The binder covers a largely helical surface of an ECF-subfamily RNA polymerase sigma-70 factor from Myroides, where aromatic and aliphatic side chains lie among charged ones. It is a 92-residue minibinder that meets this surface mainly through its first two helices. All structures and changes in binding here are computed, not measured.

Target sequence: MKEDEFKNIFIPYHPKLYRIAFRFVQDSDVASDMVQEVYIKLWSQRNKLGSIKNPEAYSVTCLRNLCLDHLKKTKKEISFEQLSDKKAIEEVQDWSDETKVIQKILETLPEQQRTAFWLKHWEEYSNEEIEEQLGMSAINLRVSLSRARKTIKEQFLKWRKG

Starting binder: MSEDDEDVMEFLDGVEKRMNKVMKLLEKAVDNGNPKLAALLRKKLNQMLDKLVVLHAAFGGEGNKELEEKLERLLKMYKEFMEYIEKKEEEQ

Co-folded model of the target and the binder:
Amino acid sequence: MKEDEFKNIFIPYHPKLYRIAFRFVQDSDVASDMVQEVYIKLWSQRNKLGSIKNPEAYSVTCLRNLCLDHLKKTKKEISFEQLSDKKAIEEVQDWSDETKVIQKILETLPEQQRTAFWLKHWEEYSNEEIEEQLGMSAINLRVSLSRARKTIKEQFLKWRKG
Amino acid sequence: MSEDDEDVMEFLDGVEKRMNKVMKLLEKAVDNGNPKLAALLRKKLNQMLDKLVVLHAAFGGEGNKELEEKLERLLKMYKEFMEYIEKKEEEQ
């Protein structure tokens, strides 16, 4: 794939990729860095990408993975001693356990189920688009999404009860 | 309404109360020009959104209209507030 072709296919996704990255990292400079890293990765794979039916969904999946890796490496929290409203911050900190539970539940899903679930519910891709991007039959996608929902529901209710 | 549905509704009531508190704190942090506190509070709201999206996907299609409507209202509230805050920050 030549440079002009790559730009025509992938550069139009920049606003969406930036918006998604900003949602994860909440920092404009870091979000720009994440989008740049996606483009570097896509460019390095450009000779394999010519057969992809949904390059947007592929780019979004790559970005999500890069952002999640970045967040794992940079788990350092802002020092609360530098913040002017310590009491308000302390009142909202107890949410971390609930967030960790949902994150852990999502991590228990097989990779294909987790990716399909994300594309379906965060990025709102059609089933046909997900089938094309992930190489799944309609039946396999339907079963995968159903299993993901069942696992999430069961694990959430179990956590609430016990 | 089932016991599980009531349990999820109680959880969502707590989420709503916490979202409102964090939203007020975030607006104040933006107004006062405290970007580090604002970034932390946005991270908290984004974590709340993640919970709502997961719960909407898992529970929202099972014929419990009240639960589905509550989840949709909370997701809309988050989206509208974040658009408002982004606009406010751009004007500064």

Each step edits the parent, the best design up to that point.

## Step 1: Leu40

In the binder's second helix, Leu40 grazes target Leu83. Could p.Leu40Ile weaken the interaction? Unlikely; predicted binding stays similar, and the parent is kept. Isoleucine rests against target Phe80 instead, apparently exchanging one greasy contact for another.

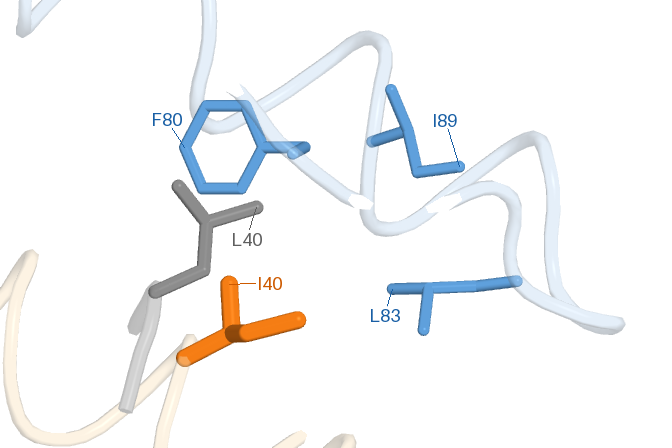
The p.Leu40Ile site, with the old side chain in gray, the new in orange, and target Phe80, Leu83 and Ile89 in blue. Dashes in these pictures mark polar contacts in a single prediction; the text counts only contacts that most of the models share.

## Step 2: Leu55

Leu55, in the same helix, lies against target Phe156. What does p.Leu55Ala mean for binding? Predicted binding falls, so the edit is dropped. The variant cannot be placed reliably on the target, but a lone methyl is probably too short to reach the aromatic ring.

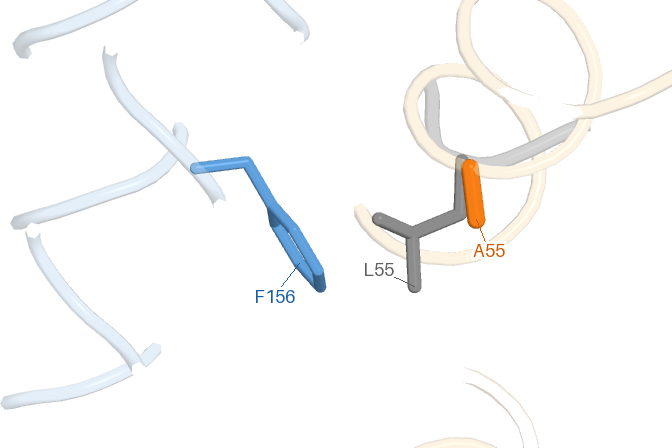
The p.Leu55Ala site with target Phe156.

## Step 3: Leu37

Second-helix Leu37 touches target Leu83. Does p.Leu37Phe increase binding, decrease it or leave it unchanged? It is predicted to be about unchanged, and the parent stays. The ring meets target Ile89, while binder Asn46 loses its packing against target Arg23. This spot seems to tolerate extra bulk without rewarding it.

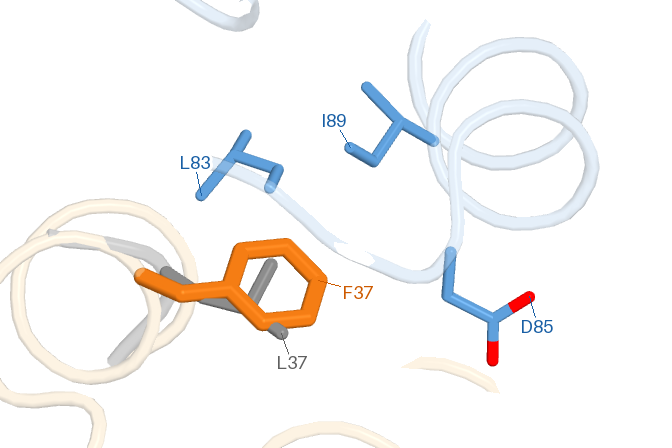
The p.Leu37Phe site with target Leu83, Asp85 and Ile89.

## Step 4: Asp4

Early in the first helix, Asp4 touches target Leu157 and forms a salt bridge with target Lys161. Say we introduce p.Asp4Arg: gain, loss or no real change? A predicted loss, so it is discarded. Arginine keeps the Leu157 contact, but the bridge goes, as does binder Asn46's packing against target Arg23. Placing a positive charge near a lysine is the likely cost.

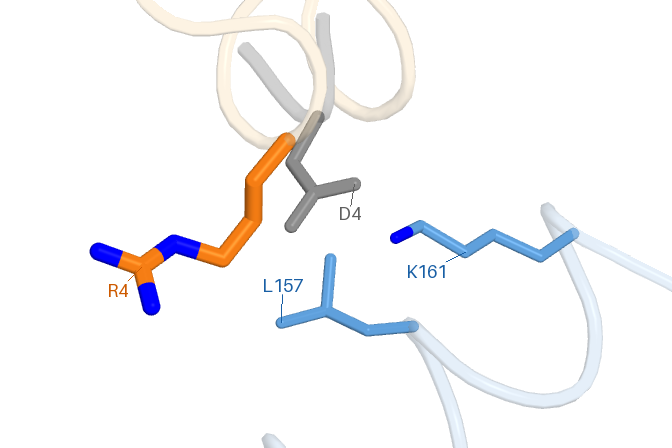
The p.Asp4Arg site with target Leu157 and Lys161.

## Step 5: Leu55

Could p.Leu55His, replacing the leucine that meets target Phe156, weaken the interaction? Yes, predicted binding drops sharply, and leucine stays. No trustworthy bound arrangement emerges. A polar ring probably suits this oily spot poorly, since burying its nitrogens without hydrogen-bond partners is costly.

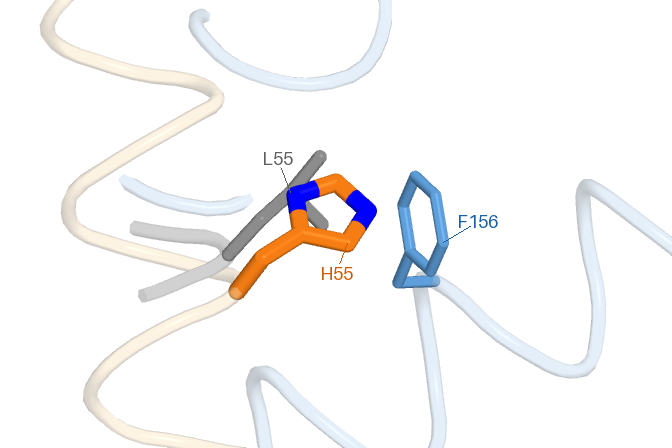
The p.Leu55His site with target Phe156.

## Step 6: Met48

Second-helix Met48 leans on target Trp95. How does binding respond to p.Met48Tyr? It is essentially unaltered in the prediction, and the parent stands. Tyrosine contacts target Thr99 instead, and binder Asn46 no longer nestles against target Arg23. The larger side chain seems to bring no net benefit.

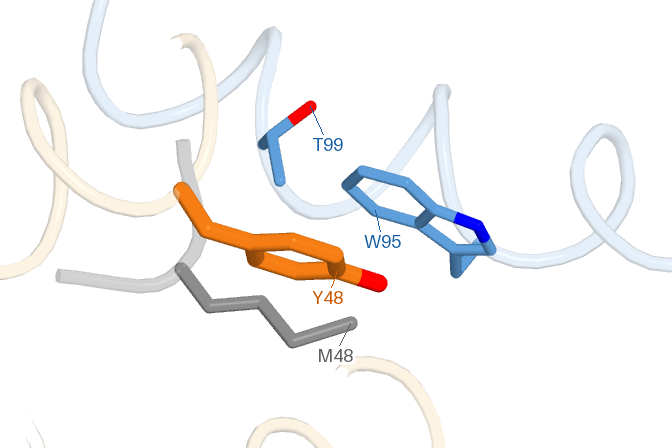
The p.Met48Tyr site with target Trp95 and Thr99.

## Step 7: Gln47

The neighbouring Gln47 only brushes target Thr99. Is binding higher, lower or unchanged with p.Gln47Thr? About unchanged, by prediction, so the edit is left behind. Threonine sits more snugly against Thr99, but this small contact appears to matter little.

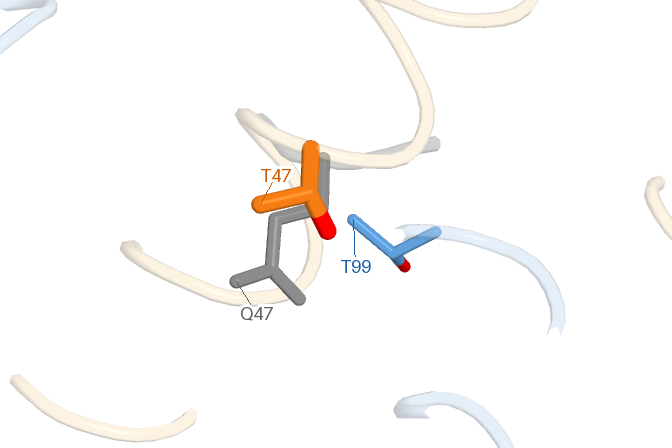
The p.Gln47Thr site with target Thr99.

## Step 8: Ala58

Near the end of the second helix, Ala58 touches target Ile152. Suppose we make p.Ala58Glu: gain, loss or neither? A large predicted loss, and the edit is rejected. The binder's placement becomes uncertain. Although basic target residues lie nearby, pressing a carboxylate against the hydrophobic Ile152 probably costs more than they repay.

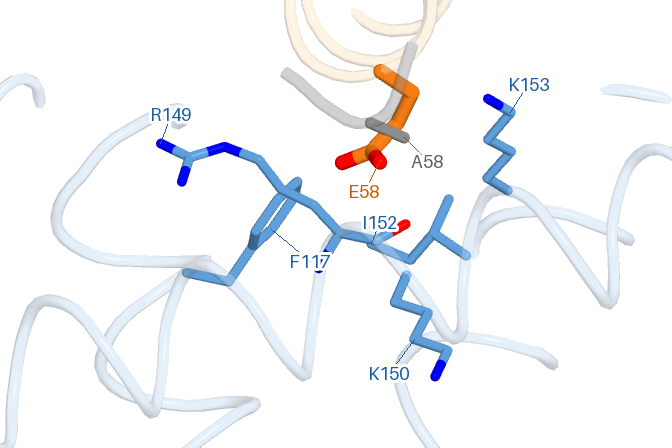
The p.Ala58Glu site with target Phe117, Arg149, Lys150, Ile152 and Lys153.

## Step 9: Met48

Met48 still rests on target Trp95. Could p.Met48Asp weaken the interaction? Unlikely; it is predicted to strengthen it greatly, and this variant becomes the parent.

Aspartate hardly reaches Trp95, which binder Val22 now contacts. Binder Lys51 gains a hydrogen bond to target Thr99 and loses contact with target Ile102. A side chain shorter than methionine or tyrosine may let the helices settle differently, though these contacts do not fully explain so large a gain.

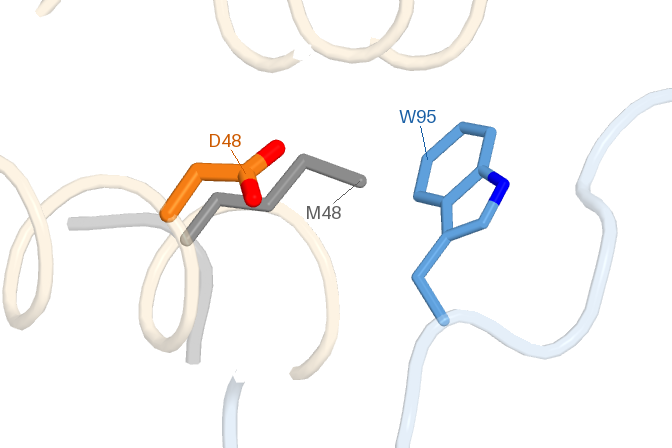
The p.Met48Asp site with target Trp95.

## Step 10: Ala58

Ala58 offers only a methyl to target Ile152. What follows from p.Ala58Val? Enhanced binding is predicted, and the edit joins Asp48 in the parent.

Valine touches Ile152 along with target Arg149 and Lys153. Farther off, binder Leu37 and Leu40 gain contact with target Ile89, and Leu40 with target Ile78. Unlike glutamate, valine probably fills the space without burying a charge.

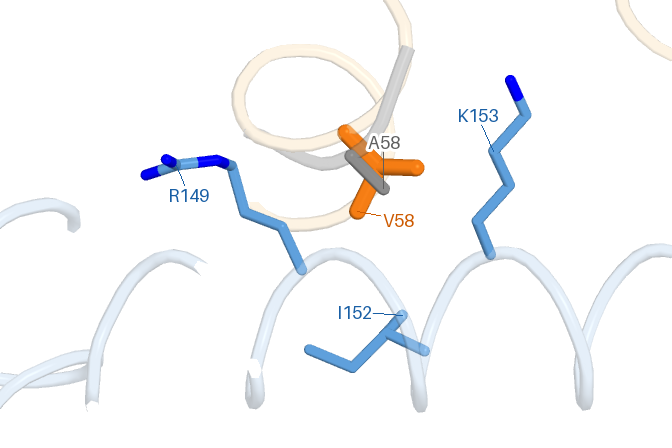
The p.Ala58Val site with target Arg149, Ile152 and Lys153.

## Step 11: Arg18

First-helix Arg18 forms a salt bridge with target Glu98. Does p.Arg18His raise binding, lower it or leave it alone? Predicted binding rises, and His18 is carried forward.

Histidine lies against target Val92 and Trp95, hydrogen bonding to the Val92 backbone and to target Ser96. Among other shifts, binder Glu10 pairs with target Arg160 and binder Val15 meets Trp95, while binder Asn34 loses a hydrogen bond to target Asp85. A compact ring that both packs and hydrogen bonds seems worth more here than the original salt bridge.

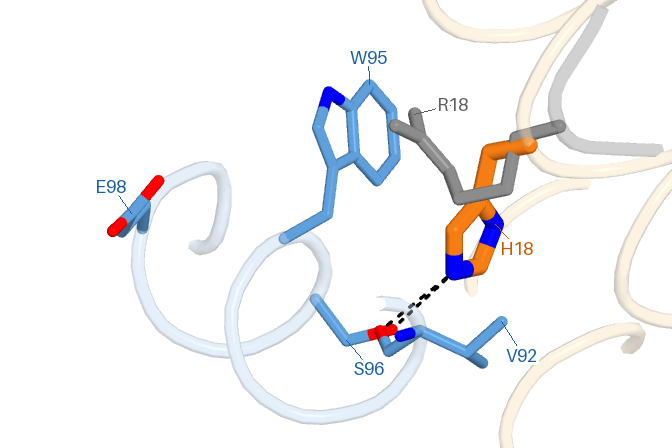
The p.Arg18His site with target Val92, Trp95, Ser96 and Glu98.

## Step 12: Lys44

Second-helix Lys44 runs along target Val92, Gln93 and Ser96. Say we reverse its charge with p.Lys44Glu: gain, loss or no real change? No real change is predicted, and lysine stays. Glutamate keeps the Gln93 contact and hydrogen bonds to Ser96, perhaps offsetting the lost packing.

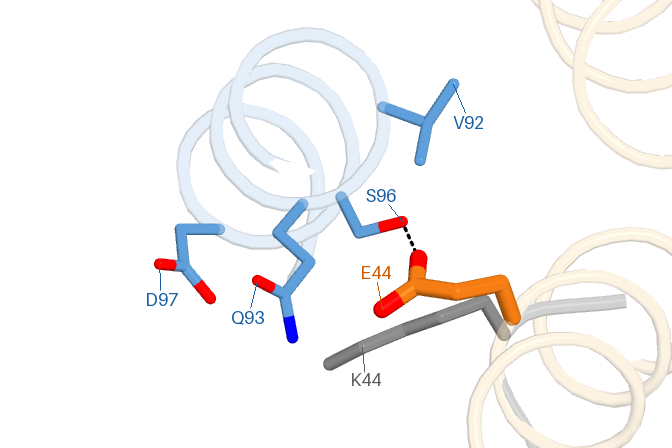
The p.Lys44Glu site with target Val92, Gln93, Ser96 and Asp97.

## Step 13: Phe11

First-helix Phe11 nestles among target Thr99, Phe156, Trp159 and Arg160. Could p.Phe11Pro weaken the interaction? Yes, severely according to the prediction, so the parent is retained.

Proline touches only target Glu98 and Arg160. Despite new contacts elsewhere, binder Val15 and His18 leave target Trp95, and His18 loses its bond to target Ser96. Proline likely both empties the aromatic cluster and distorts the helix.

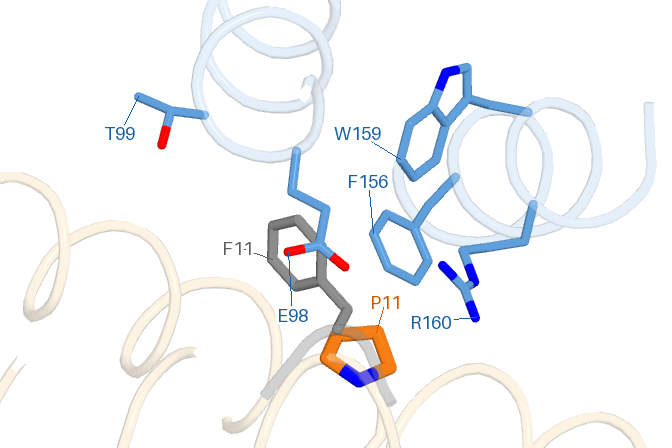
The p.Phe11Pro site with target Glu98, Thr99, Phe156, Trp159 and Arg160.

## Step 14: Ala39

Second-helix Ala39 touches Gln26 in a target loop. What is the consequence of p.Ala39Lys? Predicted binding is much the same, and the edit is not kept. Lysine retains that contact and forms a salt bridge with target Asp27, but it also approaches target Lys76. Attraction and repulsion may cancel.

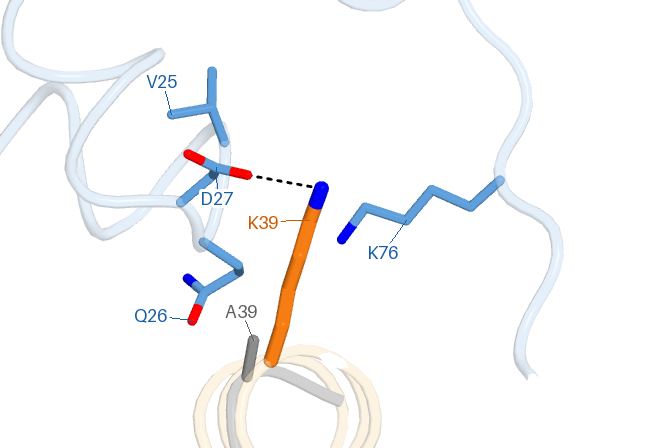
The p.Ala39Lys site with target Val25, Gln26, Asp27 and Lys76.

## Step 15: Lys44

With Lys44 still beside target Val92, Gln93 and Ser96, does p.Lys44Asp increase binding, decrease it or change nothing? Little changes in the prediction, and the parent remains. Aspartate just hydrogen bonds to Ser96, while binder Lys21 picks up target Val92 and binder Asn46 packs against target Arg23. As with glutamate, the sign of the charge seems unimportant.

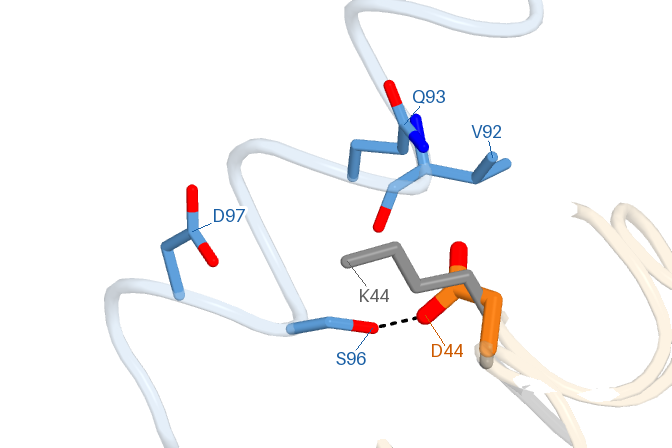
The p.Lys44Asp site with target Val92, Gln93, Ser96 and Asp97.

## Step 16: Leu55

In this parent, Leu55 contacts both Ile102 and Phe156 of the target. Suppose we make p.Leu55Ile: gain, loss or neither? A predicted loss, so leucine is kept.

Isoleucine holds Phe156 but misses Ile102. Binder Gln47 and Lys51 gain contacts with target Thr99, whereas binder Phe11 loses that residue, His18 loses its bond to target Ser96, and Leu25 leaves target Asp85. Together with alanine and histidine, this suggests the site needs leucine's shape as well as its hydrophobicity.

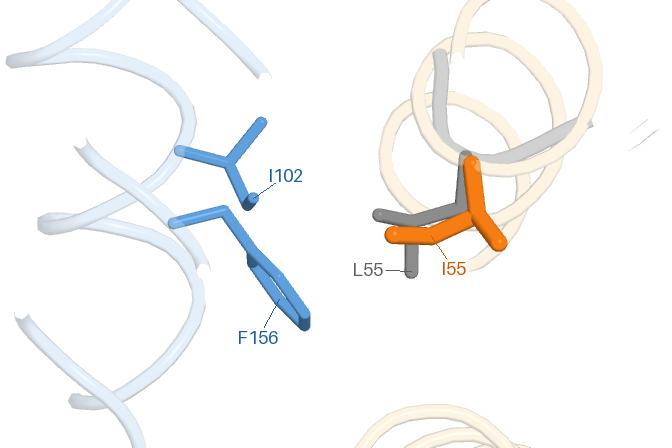
The p.Leu55Ile site with target Ile102 and Phe156.

## What this target asks of a binder

The best design carries p.Arg18His + p.Met48Asp + p.Ala58Val. It is predicted to bind far better than the starting binder, with a confidently modelled interface.

Final binder: MSEDDEDVMEFLDGVEKHMNKVMKLLEKAVDNGNPKLAALLRKKLNQDLDKLVVLHAVFGGEGNKELEEKLERLLKMYKEFMEYIEKKEEEQ

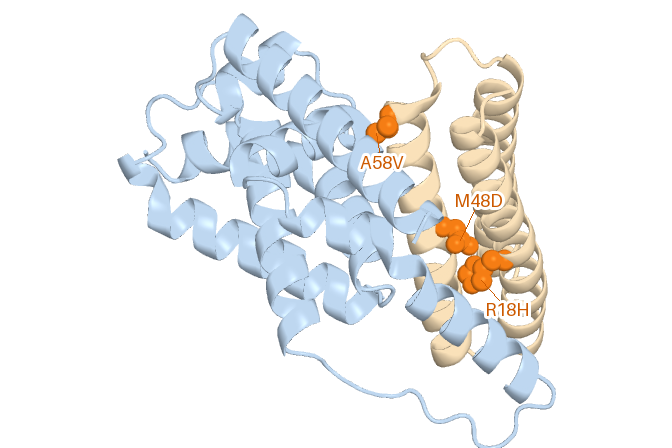
The final complex, with the target in pale blue, the binder in pale orange and the side chains that differ from the start as orange spheres.

The predictions favor a closely fitted hydrophobic core: binder Phe11 against target Phe156 and Trp159, Leu55 against target Ile102 and Phe156, and a small nonpolar Val58 against target Ile152. Binder Val54 and Phe59 flank these contacts but are untested. Around target Trp95, the predictions favor histidine's hydrogen-bonding ring at binder position 18 and a short aspartate at 48. They also favor keeping binder Asp4 opposite target Lys161.

Binder positions 37, 39, 40, 44 and 47 appear tolerant of the substitutions tried. The changes to avoid, on these predictions, are proline at 11, a smaller, polar or differently branched residue at 55, a negative charge at 58 and a positive charge at 4.